Editing an antibody Fv against a Thoeris anti-defense 2-like protein

The target is a Thoeris anti-defense 2-like domain-containing protein from Eubacteriales.

Target sequence: MYIHEAVREALKKNTLIIRASAKETESDTYSAIRPTNSYDTCLLLVMKGERIDRACRWWNPTADDLMADDWTVIKE

Starting Fv, with heavy (HC) and light (LC) chains each numbered sequentially: VH: EVQLVQSGAEVKKPGASVKVSCKASGYTFTRRWTHWVRQAPGQGLEWIGGIFPRFDVTKYRQKFQGRVTMTADTSTSTVYMELSSLRSEDTAVYYCARSDSYYTSSGYYWYLAVWGQGTLVTVSS VL: DVQVTQSPSSLSASVGDRVTITCRSSQSHPLYPSPSRISWYLHKPGKAPQLLIYEASKRASGVPDRFSGSGSGTDFTLTISSLQPEDFATYYCMQHYYSRATFGQGTKVEIK

Backbone model:
């Protein structure tokens, strides 16, 4: 799905969004986004397996992130 | 050694379903896209869709939406493509292929680097 | 959907000939062009397709340097500088747009 569709689903279901990606890796570490309407904007979460390893405020999307069609939702 | 090994040929009647398997070895298949491509007799290659097993994300070409389902079994490193409501024009050789991908400053790139041997599916009365 | 058209549909050539195949993609949005997201494949009956060129111009590992790709925007070219007996096959371009892809209809290169 596109990012606006994924954000809609994530706010509705209280879930995260990810690029189901192209950033293929052997590691169990990946990035996920928590959409919010707070002053922290969307949060960038560094995930390790199913746990949050770090959380950062003010996720800055690339143009590629905004145009991509491989967004999906996952549970925390 | 990276390999994709597909299931054997199938003969089906119109209206039935077929499920083709693609077993991956030599890489972490859950973190790679696997695509399905077919070639009907006398026709060109046709992209059907793909699956990213880690997050169970699928993408299908619109003309197959509602008739195709792609799944993965992580315990066997196997991807499945199921095509339902078969018609005679679905007679084709079906290939699975793994993409390789990378990012540049201009965005996301991928290509079909590794291919399975193909599976002939024949739909006839 | 992006449309991809190859030209010619078929050609006859002799060993040693220079062969040129073109691929034209439609552009679905003028502000978001689909640039060098083209790859080229060789396909022989009874065998799996084989990657030749990725990112419009980069040769895949093990592909002879007689194969070259070029082009930009909507027009792309595969060139075989000196055709060899093993090069008689059908050639396909593929364009991808994020997670989706479209093949051209193919170009059959036959022995003259």
């Amino acid at each position: 799905m596109y990012i606006h569709e994924a954000v809609r689903e994530a706010l509705k279901k209280n879930t995260l969004i990810i690029r189901a990606s192209a950033k293929e890796t052997e590691s169990d570490t990946y990035s996920a986004i928590r959409p919010t309407n707070s002053y922290d904007t969307c949060l960038l979460l560094v995930m390790k397996g199913e746990r949050i390893d770090r959380a950062c405020r003010w996720w800055n999307p690339t143009a590629d992130d905004l145009m991509a069609d491989d967004w999906t939702v996952i549970k925390e | 050694e990276v390999q994709l090994v597909q299931s054997g040929a199938e003969v089906k009647k119109p209206g039935a379903s077929v499920k083709v398997s693609c077993k991956a070895s030599g890489y972490t298949f859950t973190r790679r896209w696997t695509h399905w491509v077919r070639q009907a007799p006398g026709q060109g290659l046709e992209w059907i869709g793909g699956i990213f097993p880690r997050f169970d994300v699928t993408k299908y070409r619109q003309k197959f939406q509602g008739r195709v389902t792609m799944t993965a079994d992580t315990s066997t490193s196997t991807v499945y493509m199921e095509l339902s409501s078969l018609r005679s024009e679905d007679t084709a050789v079906y290939y699975c292929a793994r993409s390789d991908s990378y990012y540049t400053s201009s965005g996301y790139y991928w290509y079909l680097a590794v291919w399975g041997q193909g599976t002939l599916v024949t739909v006839s009365s | 959907d992006v449309q991809v058209t190859q030209s010619p549909s078929s050609l006859s050539a002799s060993v040693g000939d220079r062969v040129t195949i073109t691929c034209r993609s439609s552009q679905s949005h003028p502000l978001y062009p689909s640039p060098s997201r083209i790859s080229w494949y060789l396909h022989k009956p009874g065998k799996a397709p084989q990657l030749l060129i990725y990112e419009a111009s980069k040769r895949a590992s093990g592909v002879p340097d007689r194969f070259s790709g070029s082009g930009s925007g909507t027009d792309f070219t595969l060139t075989i500088s000196s055709l060899q007996p093993e090069d008689f096959a059908t050639y396909y371009c593929m364009q991808h747009y994020y997670s989706r892809a479209t093949f051209g209809q193919g170009t059959k290169v036959e022995i003259k």

Every structure and outcome here is a computed prediction rather than a laboratory measurement.

1. Do R to Y at HC position 32 and Y to D at LC position 98 improve binding? No, predicted binding is worse. In the starting design, our first incumbent, HC R32 in CDR-H1 forms a salt bridge with target E24, and LC Y98 in CDR-L3 rests against target M67. The edited Fv cannot be placed reliably, and losing either interaction could be responsible.

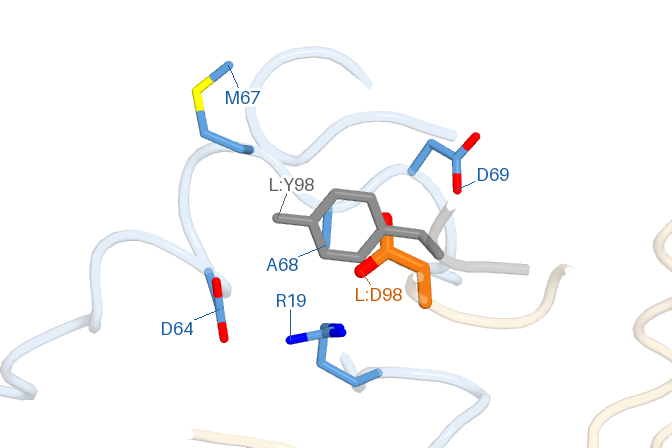
Y to D at LC position 98 near target D64, M67 and A68, with the old side chain gray, the new one orange and target residues blue. These views use one predicted model apiece and draw its polar contacts as dashes; a bond that most other predictions lack is treated as absent in the text.

2. What happens to affinity with S to T at HC position 99 and D to T at HC position 100? Predicted affinity holds steady, so the incumbent stays. In CDR-H3, HC T99 hydrogen bonds to target E24, which serine only grazed, while HC position 100 has no lasting contact either way. An added hydrogen bond need not bring a gain.

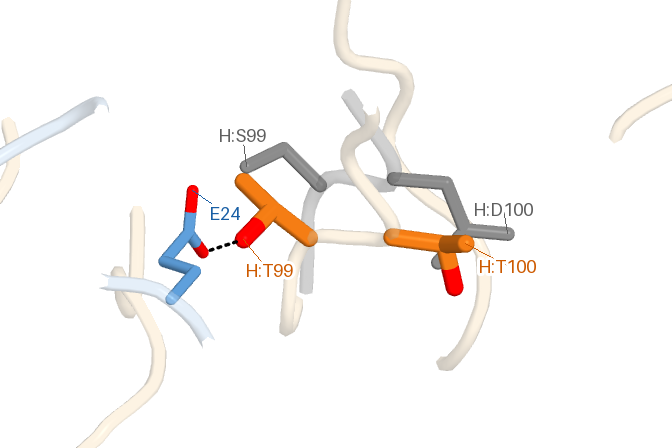
S to T at HC position 99 and D to T at HC position 100, with target E24.

3. What do T to N at HC position 28 and G to K at HC position 107 do to affinity? Nothing meaningful in the prediction, and neither is kept. HC N28 gives up threonine's hydrogen bond to target E26, and HC K107 finds no steady partner where glycine brushed target D64. Both positions appear peripheral.

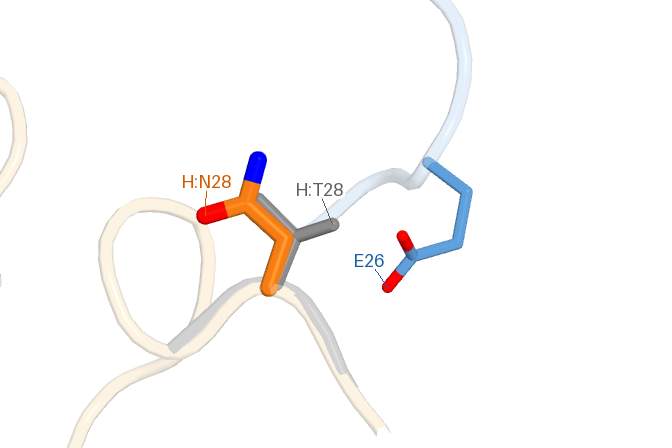
T to N at HC position 28 beside target E26, with the old binder overlaid on the new pose.

4. Does the Fv bind better with Y to R at LC position 98 and S to V at LC position 99? No, it is predicted to bind worse. The edits remove the ring that lay against target M67 and the serine that hydrogen bonded to target D69. With no dependable arrangement for the new complex, neither loss can be singled out.

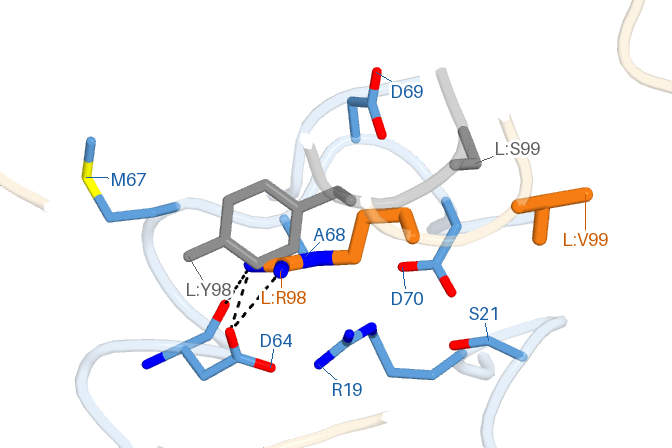
Y to R at LC position 98 and S to V at LC position 99, near target M67, D69 and D70.

5. What happens when S to H is introduced at HC position 99? Predicted affinity falls. The serine sat just within reach of target E24. A bulky ring may not fit there, though the new complex is too uncertain to show it.

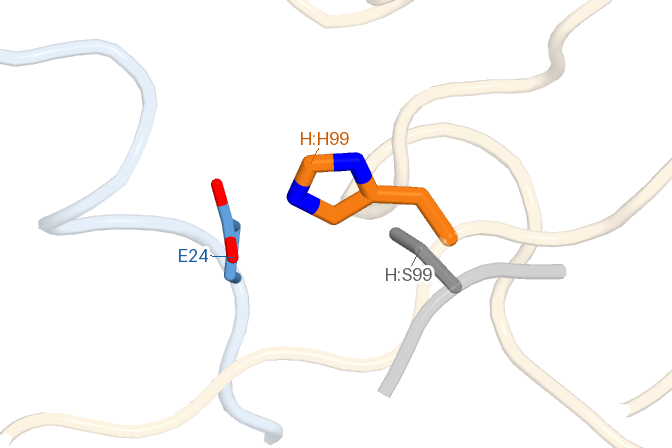
S to H at HC position 99, with target E24.

6. What do K to N at HC position 59 and S to G at HC position 101 do to affinity? They raise it in the prediction, and this design becomes the incumbent. Both old residues only skimmed the target. Now HC N59 in CDR-H2 hydrogen bonds to the backbone of target D69, and the backbone of HC G101 bonds to target E24. Glycine's flexibility may help CDR-H3 settle, since HC Y103 also comes to rest on target R19 and S21, but the edits share the credit.

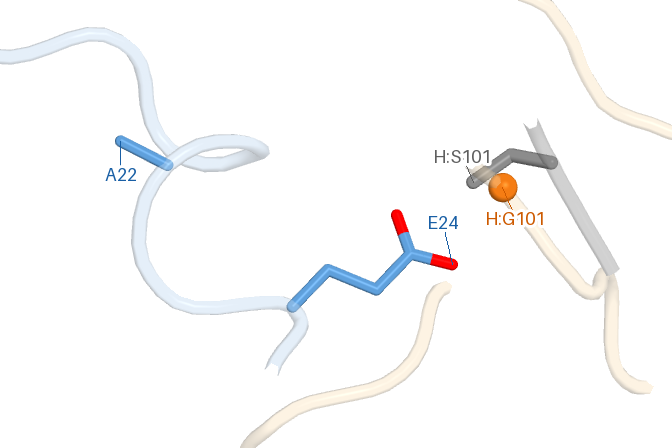
S to G at HC position 101, with target A22 and E24.

7. Do V to Y at HC position 57 and G to H at HC position 101 strengthen binding? No, modelled binding weakens. HC V57 fitted against target A20 and T72, while HC G101 offered its backbone to target E24. Both replacements are much larger, so crowding is plausible, but no trustworthy placement emerges to confirm it.

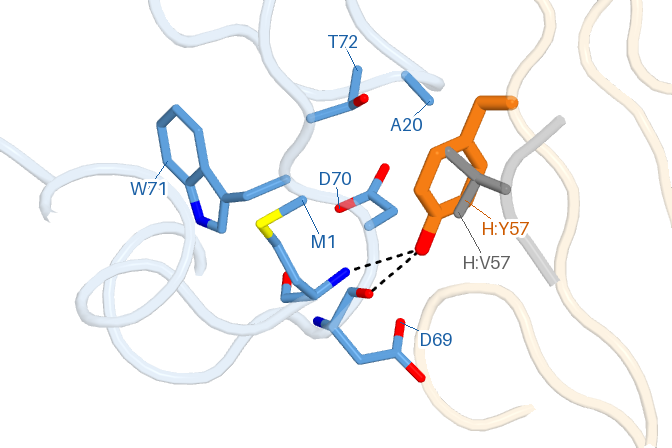
V to Y at HC position 57, near target A20, D70 and T72.

8. How does affinity respond to R to K at HC position 32 and F to H at HC position 52? It is predicted to hold steady, and the incumbent stays. HC R32 was only grazing target E24, and lysine makes no steady contact. HC F52 lay against target A20, K23 and E24; histidine keeps the A20 contact and hydrogen bonds to that residue's backbone, perhaps offsetting the lost packing.

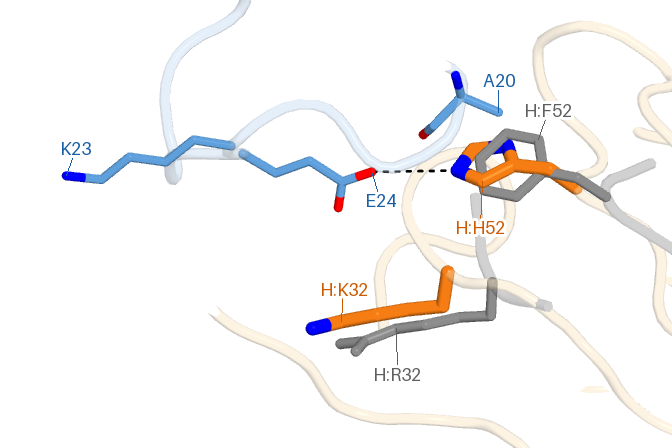
F to H at HC position 52 and R to K at HC position 32, with target A20, K23 and E24.

9. What do N to K at HC position 59 and Y to G at LC position 98 do to affinity? They lower the predicted affinity. HC K59 still bonds to the backbone of target D69, but glycine cannot replace the LC Y98 ring, which covered target D64, M67 and A68. HC W33 also leaves target D70. The missing ring seems the likelier cause, although it is not tested alone.

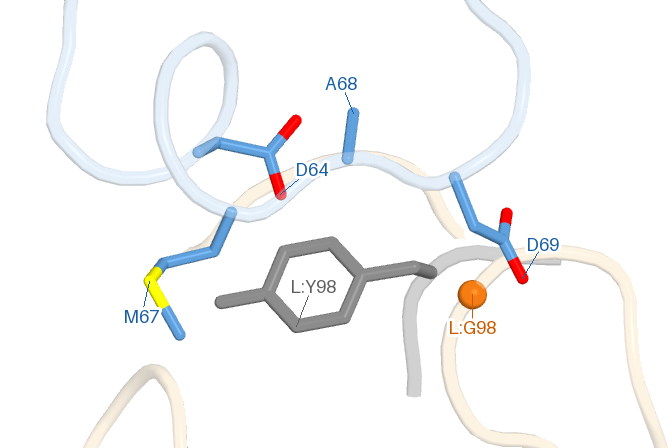
Y to G at LC position 98, with target D64, M67, A68 and D69.

10. Do Y to H at HC position 103 and W to Y at HC position 110 improve binding? Yes, predicted binding rises sharply, and both are carried forward. HC Y103 leaned on target R19 and S21, whereas the smaller histidine both touches and hydrogen bonds to S21. HC S99 gains a hydrogen bond to target E24. HC position 110 has no steady contact before or after, but could help by shaping the loop.

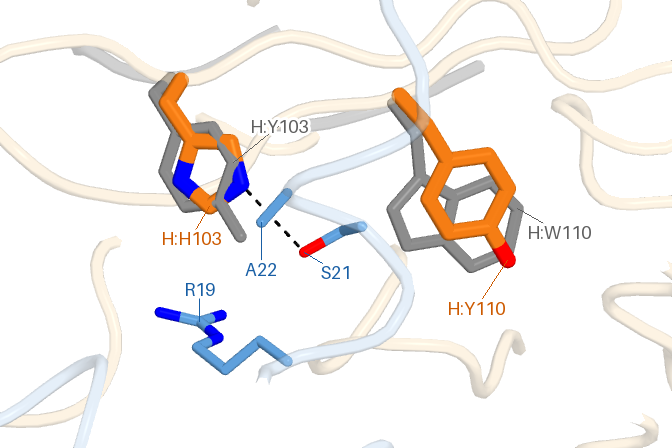
Y to H at HC position 103 and W to Y at HC position 110, with target R19, S21 and A22.

11. What happens with F to N at HC position 52 and F to T at HC position 55? Predicted affinity falls steeply, and the Fv has no convincing placement. Together these CDR-H2 rings covered target I18, A20, K23, E24, T72 and I74. Much of that surface is nonpolar, and small polar side chains probably cannot bury it.

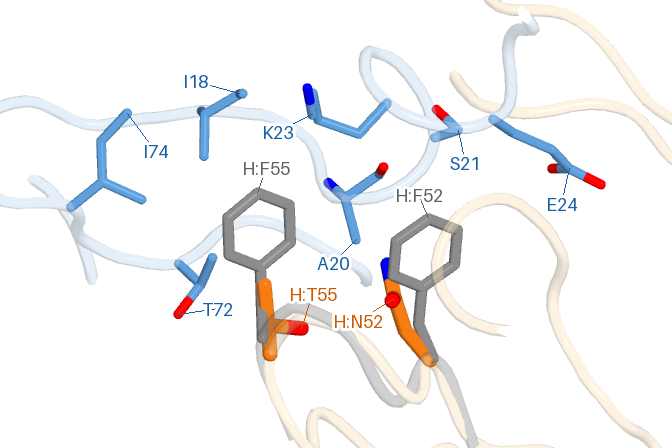
F to T at HC position 55 and F to N at HC position 52, overlaid on the earlier pose near target I18, A20, K23 and I74.

12. What do N to K at HC position 59 and S to A at HC position 99 do to affinity? They are predicted to lower it greatly. Lysine keeps the bond to target D69, but alanine has no hydroxyl for target E24. HC G101 loses its bond to E24 too, and HC W33 and V57 part from target D70, suggesting that the disturbance spreads to neighbors.

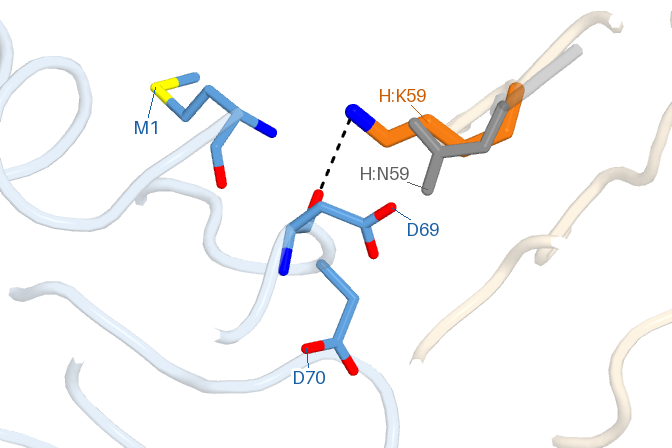
N to K at HC position 59, with target M1, D69 and D70.

13. Does R to D at HC position 31 make the Fv bind better? Yes, predicted binding goes up, giving a new incumbent. The arginine hydrogen bonded to the backbone of target T25, E26 and S27, but held its positive charge near target K23. Aspartate forms a salt bridge with that lysine, and turning repulsion into attraction likely outweighs the lost bonds. HC R32 also bridges to target E24, and HC W33 bonds to target S21, while HC H103 trades its bond to the S21 side chain for one to the E24 backbone.

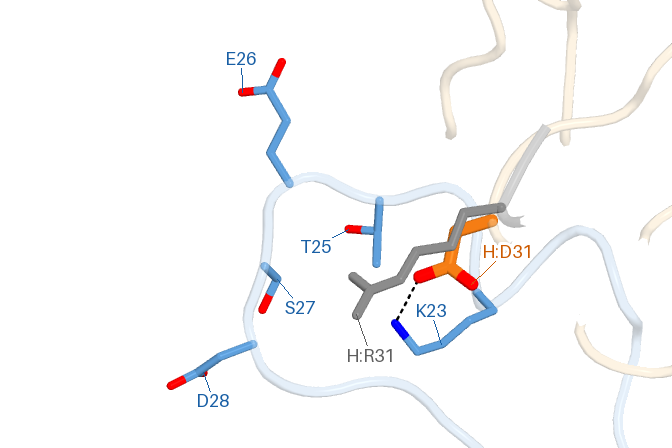
R to D at HC position 31, near target K23, T25, E26 and S27.

14. What happens to affinity with S to R at HC position 99 and S to H at HC position 105? It drops sharply in the prediction. HC R99 forms a salt bridge with target E24, but HC R32 loses its own, and HC W33 loses its bond to target S21. The long arginine may displace existing partners. HC position 105 gives up only a faint touch on target T62.

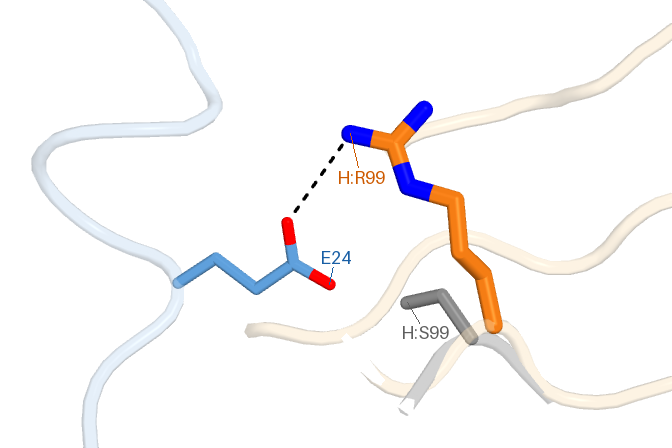
S to R at HC position 99, with target E24.

15. What do D to N at HC position 31 and Y to D at HC position 108 do to affinity? They greatly reduce the computed affinity. Neutral HC N31 loses the salt bridge to target K23. HC Y108 in CDR-H3 lay against target S21 and E24 and hydrogen bonded to the latter; aspartate instead pairs with target R19, close to the like charge of target D64. The Fv also shifts, making blame hard to divide.

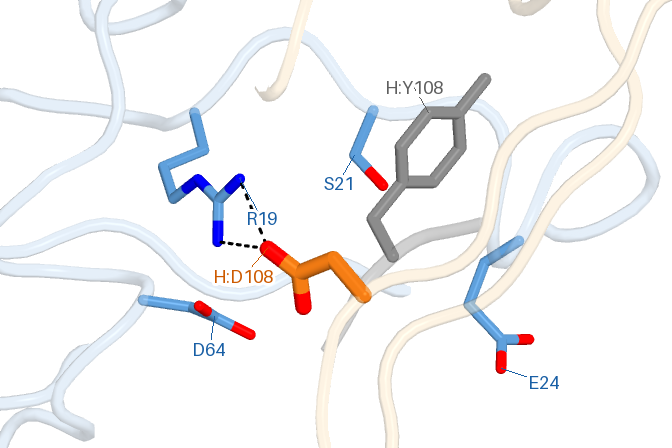
Y to D at HC position 108, with target R19, S21, E24 and D64.

16. Is binding better with S to T at HC position 99 and Y to G at HC position 108? No, it is predicted to be far worse. HC T99 keeps the bond to target E24, but HC G108 has no steady contact, and HC G101 and H103 lose bonds to target E24 and S21, respectively. Threonine was tolerated in design 2, which points toward the missing tyrosine.

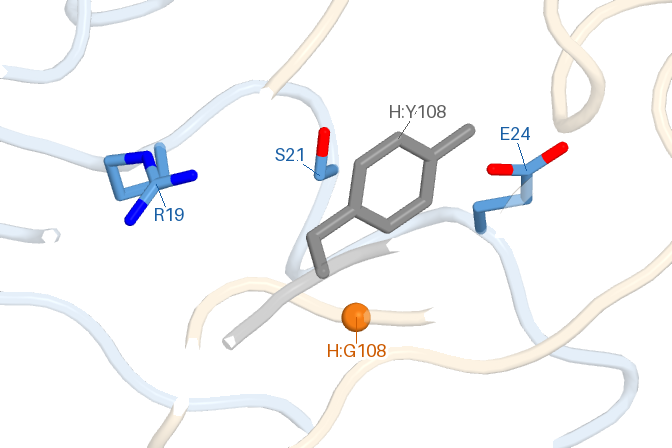
Y to G at HC position 108, with target R19, S21 and E24.

17. What happens when D to E is introduced at HC position 31? Predicted affinity falls a long way. The salt bridge to target K23 survives, while HC H103 loses its bond to the backbone of target E24. The longer side chain may nudge the loops, but the contacts do not explain so large a drop.

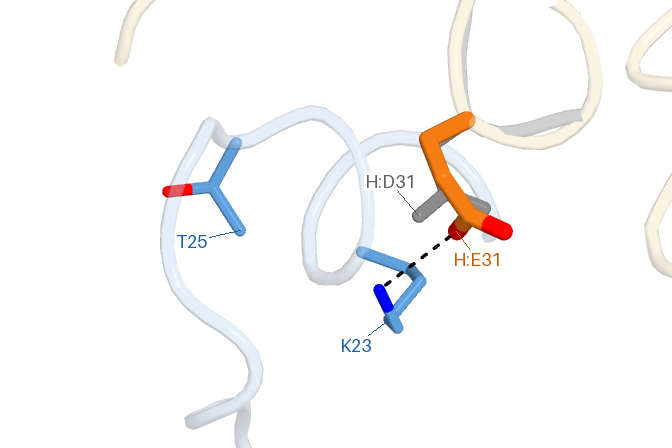
D to E at HC position 31, with target K23 and T25.

18. What do F to L at HC position 55 and N to S at HC position 59 do to affinity? They lower it steeply in the prediction. Leucine retains most of the ring's contacts but misses target I74, and serine loses the bond to the backbone of target D69. HC H103 also loses its bond to target E24. Similar chemistry with shorter reach seems insufficient.

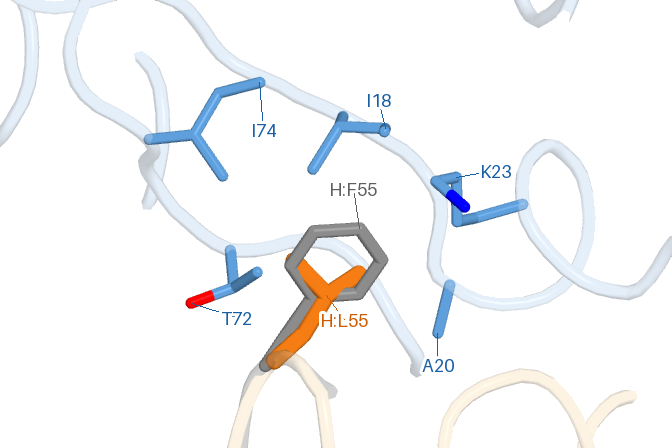
F to L at HC position 55, with target I18, A20, K23, T72 and I74.

The best design overall is design 13, predicted to bind far better than the start and with a confidently modelled interface. Its edits are all in the HC: R to D at position 31, K to N at 59, S to G at 101, Y to H at 103 and W to Y at 110.

Final sequence: VH: EVQLVQSGAEVKKPGASVKVSCKASGYTFTDRWTHWVRQAPGQGLEWIGGIFPRFDVTNYRQKFQGRVTMTADTSTSTVYMELSSLRSEDTAVYYCARSDGYHTSSGYYYYLAVWGQGTLVTVSS VL: DVQVTQSPSSLSASVGDRVTITCRSSQSHPLYPSPSRISWYLHKPGKAPQLLIYEASKRASGVPDRFSGSGSGTDFTLTISSLQPEDFATYYCMQHYYSRATFGQGTKVEIK

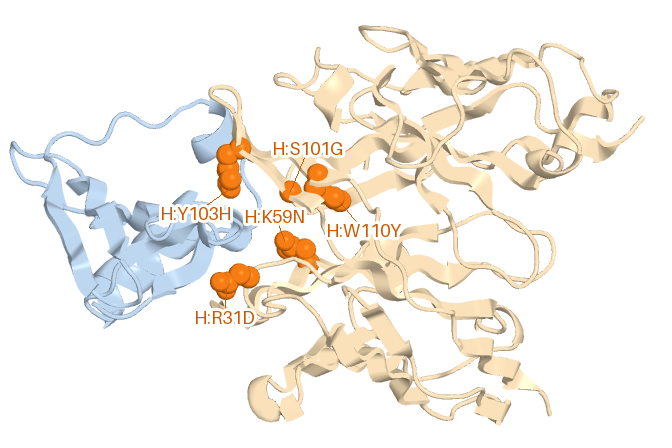
The whole final complex, with the target pale blue, the binder pale orange and side chains that differ from the start as orange spheres.

Around target S21, K23 and E24, the predictions favor closely fitted polar partners. The clearest case is aspartate at HC position 31 facing target K23, where arginine and even glutamate do worse. Target S21 and E24 are served by a small hydroxyl side chain at HC position 99, glycine at 101, histidine at 103 and tyrosine at 108, supported by HC R32 and W33.

On the patch around target I18, A20, T72 and I74, they favor HC F55, a compact HC V57 and a ring at HC position 52, either phenylalanine or histidine. Target M67 suits the aromatic LC Y98, while target D69 takes hydrogen bonds from HC N59 and LC S99 and a salt bridge from LC R100.

Most of these preferences are inferred from paired edits. With that caution, the predictions favor keeping the interface rings, avoiding bulk at HC positions 57, 99 and 101, and avoiding new salt bridges that come at the cost of established contacts.